Q: The target is the flagellar secretion chaperone FliS, with this sequence: MLCSKQQALYAYTQTRISSIEHPLDPIIMLYESSIEALGKAVEAIREKDIQRKIRYIDKAIAILEGLLSSLNTEVGGEIALNLQELYLYMIKELTTANIKNDTAKVEHVTTLLKELKEAWTQIRLEFKSNQ

The starting antibody Fv, numbered sequentially along each chain, is: VH: QVQLQQSGADLVRPGASVKLSCTASGFTFTTSSIHWVKQRPEQGLEWIGRILLVMYFAKYAPKFQDKATLTADTSSNTAYLQLSSLTSEDTAVYYCGRNWNFDSWGQGTTLTVSS VL: DIVMTQSQKLMSTSVGDRVSITCKASQIVDNEVAWYQQKPGQSPKPLIYLASRRYTGVPDRFTGSGSGTDFTLTINNVQSDDLADYFCLQSYSGPLTFGAGTKLELK

In silico complex, binder last:
Amino acid sequence: MLCSKQQALYAYTQTRISSIEHPLDPIIMLYESSIEALGKAVEAIREKDIQRKIRYIDKAIAILEGLLSSLNTEVGGEIALNLQELYLYMIKELTTANIKNDTAKVEHVTTLLKELKEAWTQIRLEFKSNQ
Amino acid sequence: QVQLQQSGADLVRPGASVKLSCTASGFTFTTSSIHWVKQRPEQGLEWIGRILLVMYFAKYAPKFQDKATLTADTSSNTAYLQLSSLTSEDTAVYYCGRNWNFDSWGQGTTLTVSS
Amino acid sequence: DIVMTQSQKLMSTSVGDRVSITCKASQIVDNEVAWYQQKPGQSPKPLIYLASRRYTGVPDRFTGSGSGTDFTLTINNVQSDDLADYFCLQSYSGPLTFGAGTKLELK
């Protein structure tokens, strides 16, 4: 059985056979983009700008849907299944926040994404491509 | 209803190790983090660290880096705090809490390290 | 580490009074401050998060305010059930740090 950091890595590695780029780099970029979008969504809610709020929350949801569809549950094991559950939870919370203008739910999802990005960054450093 | 049920009080000797448990119910365990804090009357509340349950990824306060180990078992919805090389300074009440904002707290586990 | 300072360790009050408990951060923590109530022999109970948001079930007489470095928990119309220790927490930067607490007691 793979250790949890290796399971996390394998949750996203099947999309690459051999590459100069690390397979987690696009994943980390997607996390960064979703965090940025959610920050702008909170600003939009506070400014009562409904159209910008919808745009930025929808962008974050689309990114999460992409992250969800890219999971390899066959080789990612328990971690890939856990991530699937978490992404579905985040999408649900953001959908509710979009309806109710609930900045607390947006900020909660943002905090989870930041903690996950930190974990992915550490795994990326520990399992360097071509090293 | 969200609940965090902690293991019972423990009395241990210096130099031993102990493993404290925190069992969750009423929420999806893997979407959360479990935090641990130490409380002593004169030292207040000190954050030990947290485990991010989706990936079993632990982060520790520097003071506890060599003292504490955080683990979890998602099949039993249980998080663990292991404390090693116990001394009288480890005598305290230990709490688990859900997420960065501690929106739920366990009832606490009293650990006594007696010389 | 960010130090959270509660300058008053003990506050005496009467039922029906309005009291304000303060917490000062050693650096800017935006609004990432929470407040907890703890009675002897019990675990802390959450009151306020993100400086001003009440947790579900917390009475309206508990209000939180502040941003940046200065934060206040205000209890209006103090009840005998409110006599407890109160402490703040910052979650802006690890390690998470708590204030030392303010005990609220009856005159």

A: Every structure and binding effect here is computed rather than measured.

Q: Heavy-chain Val54, in CDR-H2, packs against target Asn82, Leu83 and Leu86, and its backbone hydrogen-bonds to Asn82. Is Val54→Ser harmful or helpful?

A: Helpful, by prediction, so this becomes the parent. Serine keeps the backbone bond but loses the packing, so the contacts don't explain the gain.

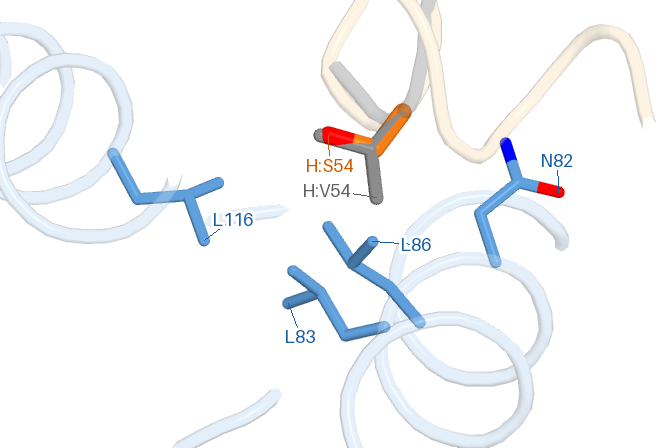
Heavy-chain Val54→Ser near target Asn82, Leu83 and Leu86, with the old side chain gray, the new orange and target residues blue. Here and below, any dashes link polar atoms that lie close in one sampled model; a bond that most other predictions lack is treated as absent in the text.

Q: Heavy-chain Phe57, in CDR-H2, rests against target Lys5, Ala119 and Gln122. Does Phe57→Arg strengthen the binder's hold?

A: No, predicted binding gets much weaker, and no reliable complex emerges. The ring's packing is probably hard to replace.

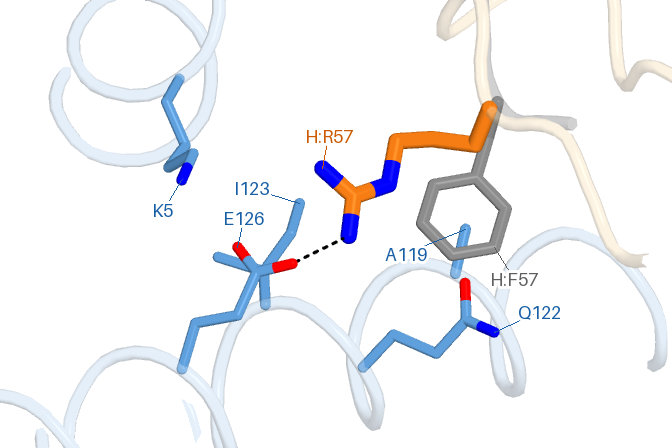
Heavy-chain Phe57→Arg near target Lys5, Ala119 and Gln122.

Q: Heavy-chain Ser54 bonds to target Asn82, and Trp100, in CDR-H3, contacts target Thr111. What would you anticipate from Ser54→Asp with Trp100→Tyr?

A: A steep predicted decline, with the binder's placement uncertain. Charge near the target's leucines or a smaller ring at 100 could be responsible.

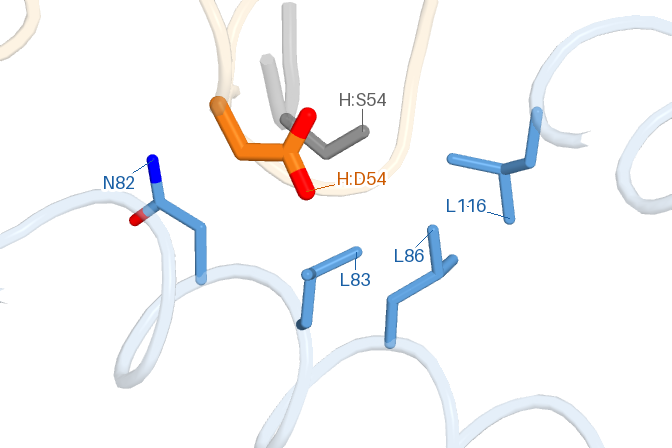
Heavy-chain Ser54→Asp, overlaid on the parent's pose, near target Asn82, Leu83 and Leu86.

Q: In CDR-H2, heavy-chain Tyr56 contacts target Ser4, Glu78 and Ile79, hydrogen-bonding to Glu78, while Lys59 salt-bridges target Glu118. Is Tyr56→Phe with Lys59→Arg harmful or helpful?

A: Neither, the predictions suggest, so the parent stays. Phenylalanine still packs against Glu78 and Ile79, and arginine keeps the bridge. The hydroxyl seems dispensable.

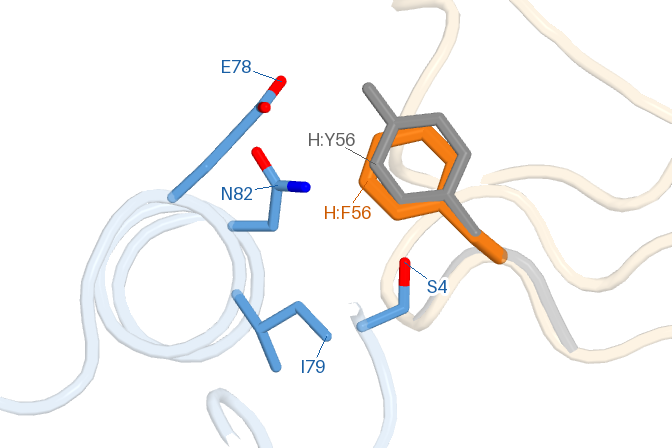
Heavy-chain Tyr56→Phe near target Ser4, Glu78 and Ile79.

Q: Also in CDR-H2, heavy-chain Arg50 salt-bridges target Glu115 and Glu118, and Leu52 lies against target Glu115 and Leu116. Does Arg50→Asn with Leu52→Ser strengthen binding?

A: No, computed binding falls sharply, without a dependable pose. Short polar residues presumably replace neither the charge pairing nor the packing.

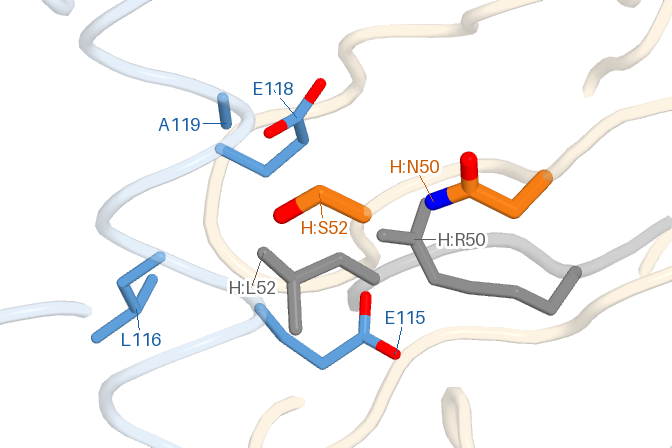
Heavy-chain Arg50→Asn and Leu52→Ser near target Glu115, Leu116 and Glu118.

Q: Heavy-chain Leu53, in CDR-H2, grazes target Asn82, while Tyr56 covers target Ser4, Glu78 and Ile79. What would you expect from Leu53→Phe with Tyr56→Asn?

A: A large predicted decline, with no convincing complex. Losing the ring at 56 may be costly, though added bulk at 53 could also matter.

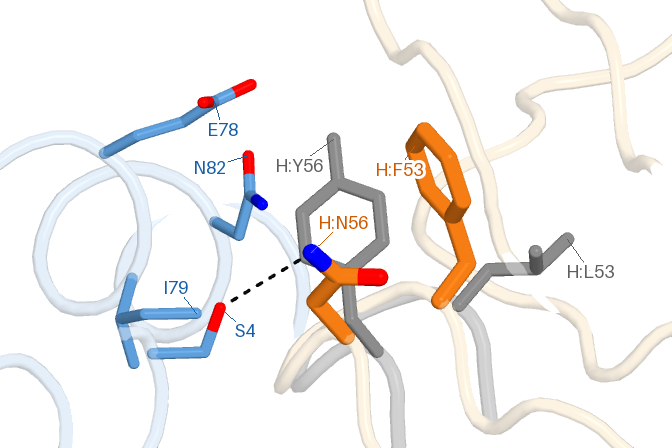
Heavy-chain Leu53→Phe and Tyr56→Asn near target Glu78, Ile79 and Asn82.

Q: Light-chain Asn31, in CDR-L1, brushes target Arg46. Is Asn31→Leu harmful or helpful?

A: Neither, in the model, and it isn't kept. Leucine's contact is just as faint, suggesting a peripheral position.

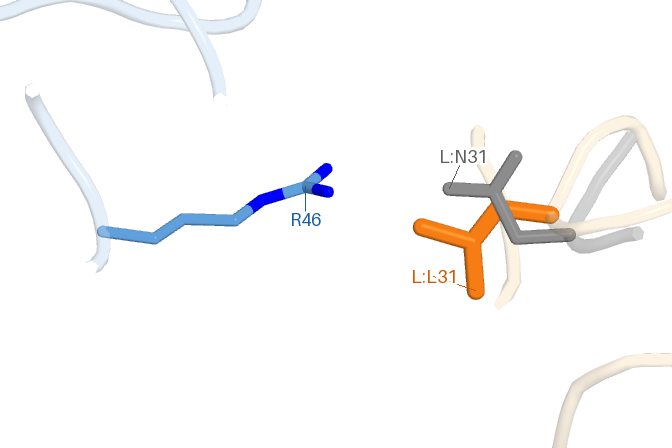
Light-chain Asn31→Leu near target Arg46.

Q: Heavy-chain Arg50 pairs with target Glu115 and Glu118, and Phe57 meets target Lys5, Ala119 and Gln122. Does Arg50→Tyr with Phe57→Asn tighten the hold?

A: No, predicted binding is far weaker and the pose unresolved. Losing either the charge or the ring at 57 might suffice.

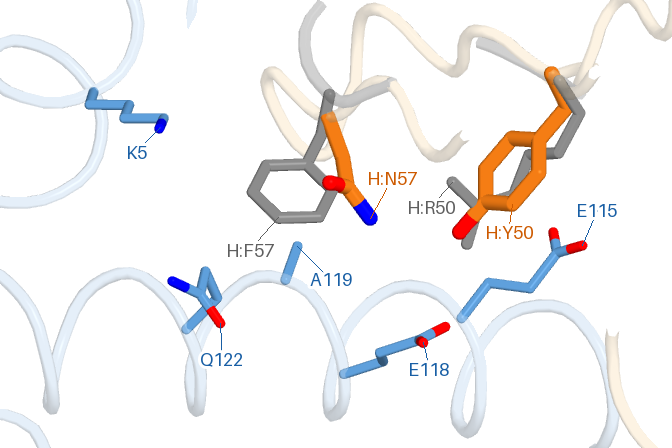
Heavy-chain Arg50→Tyr and Phe57→Asn, overlaid on the parent's pose, near target Glu115, Glu118 and Ala119.

Q: Heavy-chain Tyr56 contacts target Ser4, Glu78 and Ile79, while light-chain Glu32, in CDR-L1, has no consistent partner. What would you anticipate from Tyr56→Phe with Glu32→Tyr?

A: A large predicted improvement, and both carry forward. Phe56 packs against Glu78 and Ile79. Tyr32 packs against and hydrogen-bonds to target Glu107, and heavy-chain Trp100 gains a hydrogen bond to target His108. Trading an acid for a hydrogen-bond donor near Glu107 plausibly helps, though neither substitution appears alone.

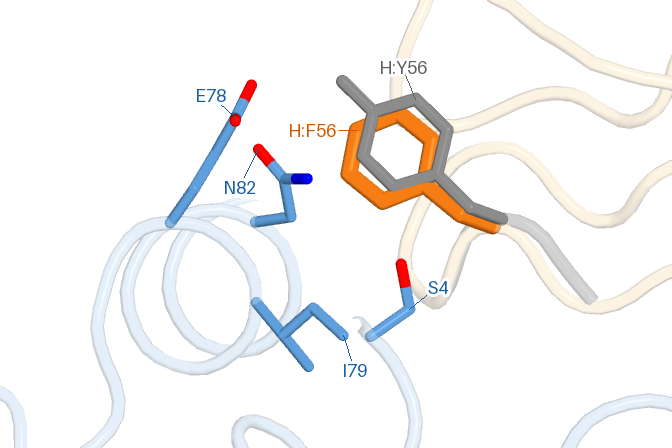
Heavy-chain Tyr56→Phe near target Glu78, Ile79 and Asn82.

Q: Heavy-chain Phe56 now sits against target Glu78 and Ile79. Is Phe56→Met harmful or helpful?

A: Harmful, by prediction. Methionine retains only Ile79. Contacts shift elsewhere too: heavy-chain Phe57 gains some, but Arg50 loses its bridge to target Glu115. A flat ring probably fits better than a flexible chain.

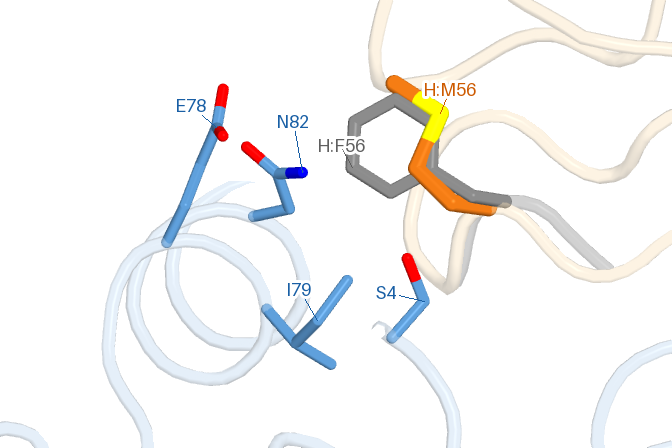
Heavy-chain Phe56→Met near target Glu78 and Ile79.

Q: Heavy-chain Thr31, in CDR-H1, touches target Leu86 and Tyr89. Does Thr31→Ile strengthen binding?

A: No, predicted binding stays roughly where it was, and so does the parent. Isoleucine adds target Glu85, perhaps offset by heavy-chain Met55 losing target Leu83 and light-chain Tyr49 losing target Ala104.

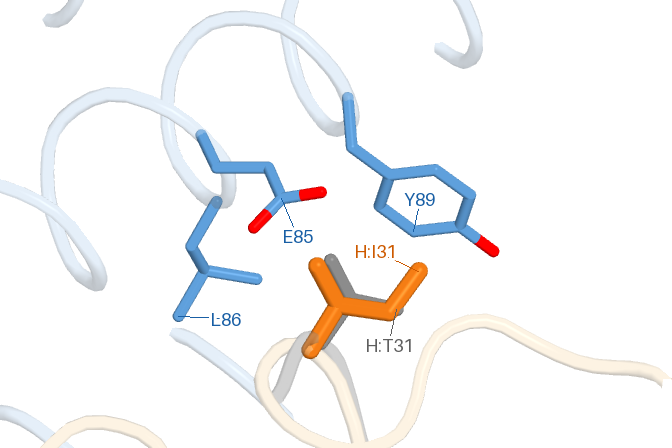
Heavy-chain Thr31→Ile near target Glu85, Leu86 and Tyr89.

Q: Heavy-chain Met55, in CDR-H2, nestles among target Leu83, Leu116, Ala119 and Trp120. What would you expect from Met55→Ile together with Thr31→Ile, beside target Leu86 and Tyr89?

A: A predicted improvement, giving a new parent. Ile31 again adds Glu85. Ile55 trades Ala119 for target Ala8 and Ile79, and heavy-chain Phe57 gains target Lys5 and Ile123. Since Thr31→Ile alone is neutral, Ile55 likely makes the difference, its branched shape perhaps filling this hydrophobic pocket better.

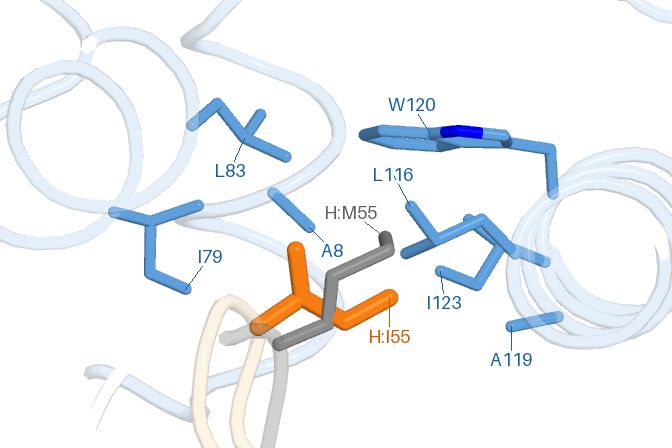
Heavy-chain Met55→Ile among target Ala8, Ile79, Leu83, Leu116 and Trp120.

Q: Heavy-chain Asn99, in CDR-H3, skims target His108, and light-chain Leu50, in CDR-L2, packs against target Ala104 and Glu107. Is Asn99→Pro with Leu50→Val harmful or helpful?

A: Very harmful, by prediction. Proline makes no lasting contact, valine scarcely reaches Glu107, and heavy-chain Trp100 loses its bond to His108. Proline may distort the loop, and valine may fit less well.

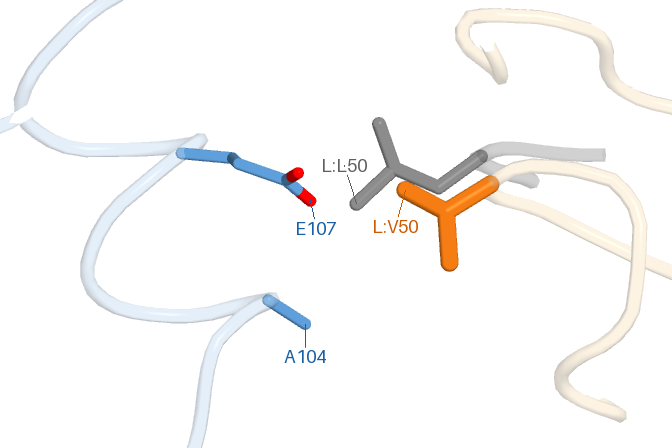
Light-chain Leu50→Val near target Ala104 and Glu107.

Q: Heavy-chain Phe57 contacts target Lys5, Ala119, Gln122 and Ile123, and light-chain Leu50 contacts target Ala104 and Glu107. Does Phe57→Pro with Leu50→Tyr strengthen the hold?

A: No, modelled binding drops steeply, leaving no trustworthy pose. The aromatic ring at 57 is again missing, and tyrosine may crowd leucine's space.

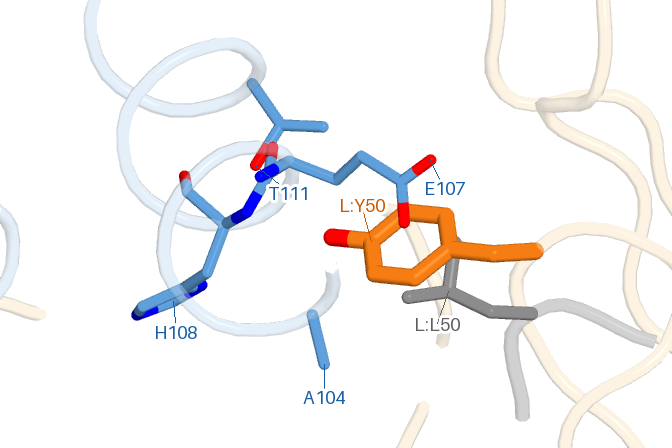
Light-chain Leu50→Tyr near target Ala104, Glu107 and His108.

Q: Heavy-chain Arg50 and Lys59 both salt-bridge target Glu118. What would you anticipate from Arg50→Leu with Lys59→Arg?

A: A large predicted decline. Arg59 keeps its bridge, but Leu50 only grazes target Glu115. Since Arg59 appears in an earlier neutral design, the lost charge at 50 is the likelier cause.

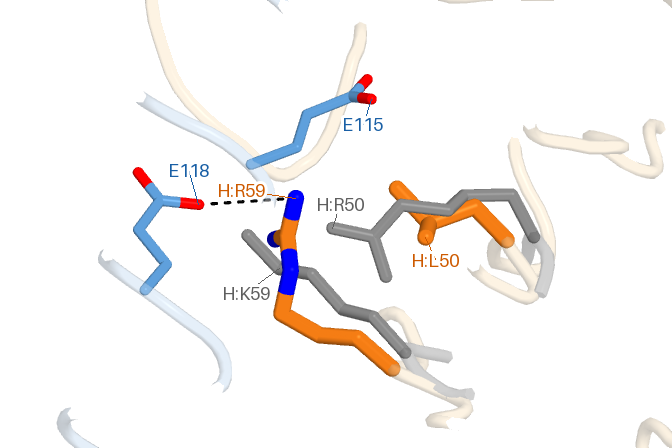
Heavy-chain Arg50→Leu and Lys59→Arg near target Glu115 and Glu118.

Q: Heavy-chain Leu52 lies against target Glu115 and Leu116, and Lys59 pairs with target Glu118. Is Leu52→Glu with Lys59→Arg harmful or helpful?

A: Strongly harmful, the predictions say. Arg59 keeps the bridge and adds target Gln122, but Glu52 loses Leu116 and brings negative charge close to Glu115. Lost packing and repulsion probably both contribute.

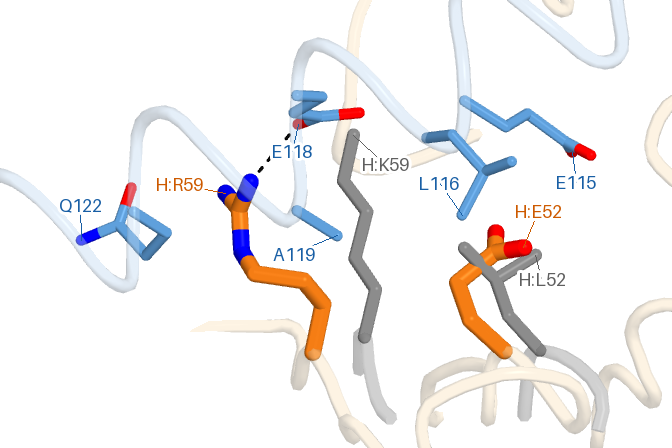
Heavy-chain Leu52→Glu and Lys59→Arg near target Glu115, Leu116 and Glu118.

Q: Which design comes out best?

A: The one with heavy-chain Thr31→Ile, Val54→Ser, Met55→Ile and Tyr56→Phe, plus light-chain Glu32→Tyr. It is predicted to bind far better than the start, with a confidently modelled interface.

Its sequence is: VH: QVQLQQSGADLVRPGASVKLSCTASGFTFTISSIHWVKQRPEQGLEWIGRILLSIFFAKYAPKFQDKATLTADTSSNTAYLQLSSLTSEDTAVYYCGRNWNFDSWGQGTTLTVSS VL: DIVMTQSQKLMSTSVGDRVSITCKASQIVDNYVAWYQQKPGQSPKPLIYLASRRYTGVPDRFTGSGSGTDFTLTINNVQSDDLADYFCLQSYSGPLTFGAGTKLELK

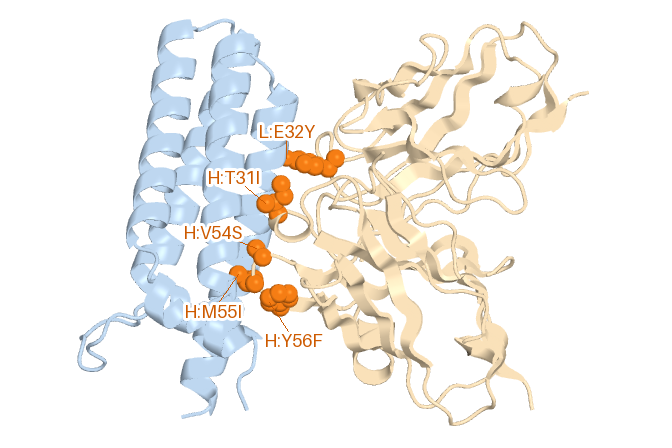
The final complex, target pale blue and binder pale orange, with side chains that differ from the start as orange spheres.

Q: What does this target want from a binder?

A: The predictions favor a CDR-H2 that combines hydrophobic packing with positive charge. On the heavy chain, that means isoleucine at 55 in the pocket around target Leu83, Leu116 and Trp120, aromatic rings at 56 and 57, leucine at 52 and serine at 54. Arg50 and a basic residue at 59 meet target Glu118, while CDR-H3's Trp100 engages target His108 and Thr111.

On the light chain, they favor Leu50 against target Ala104 and Glu107, and probably tyrosine at 32, although its Glu107 contact is not evident in the final model.

They disfavor removing the heavy-chain rings or Arg50's charge, placing an acid beside target Glu115, and introducing proline at heavy-chain 57 or 99, though most of these warnings rest on paired substitutions.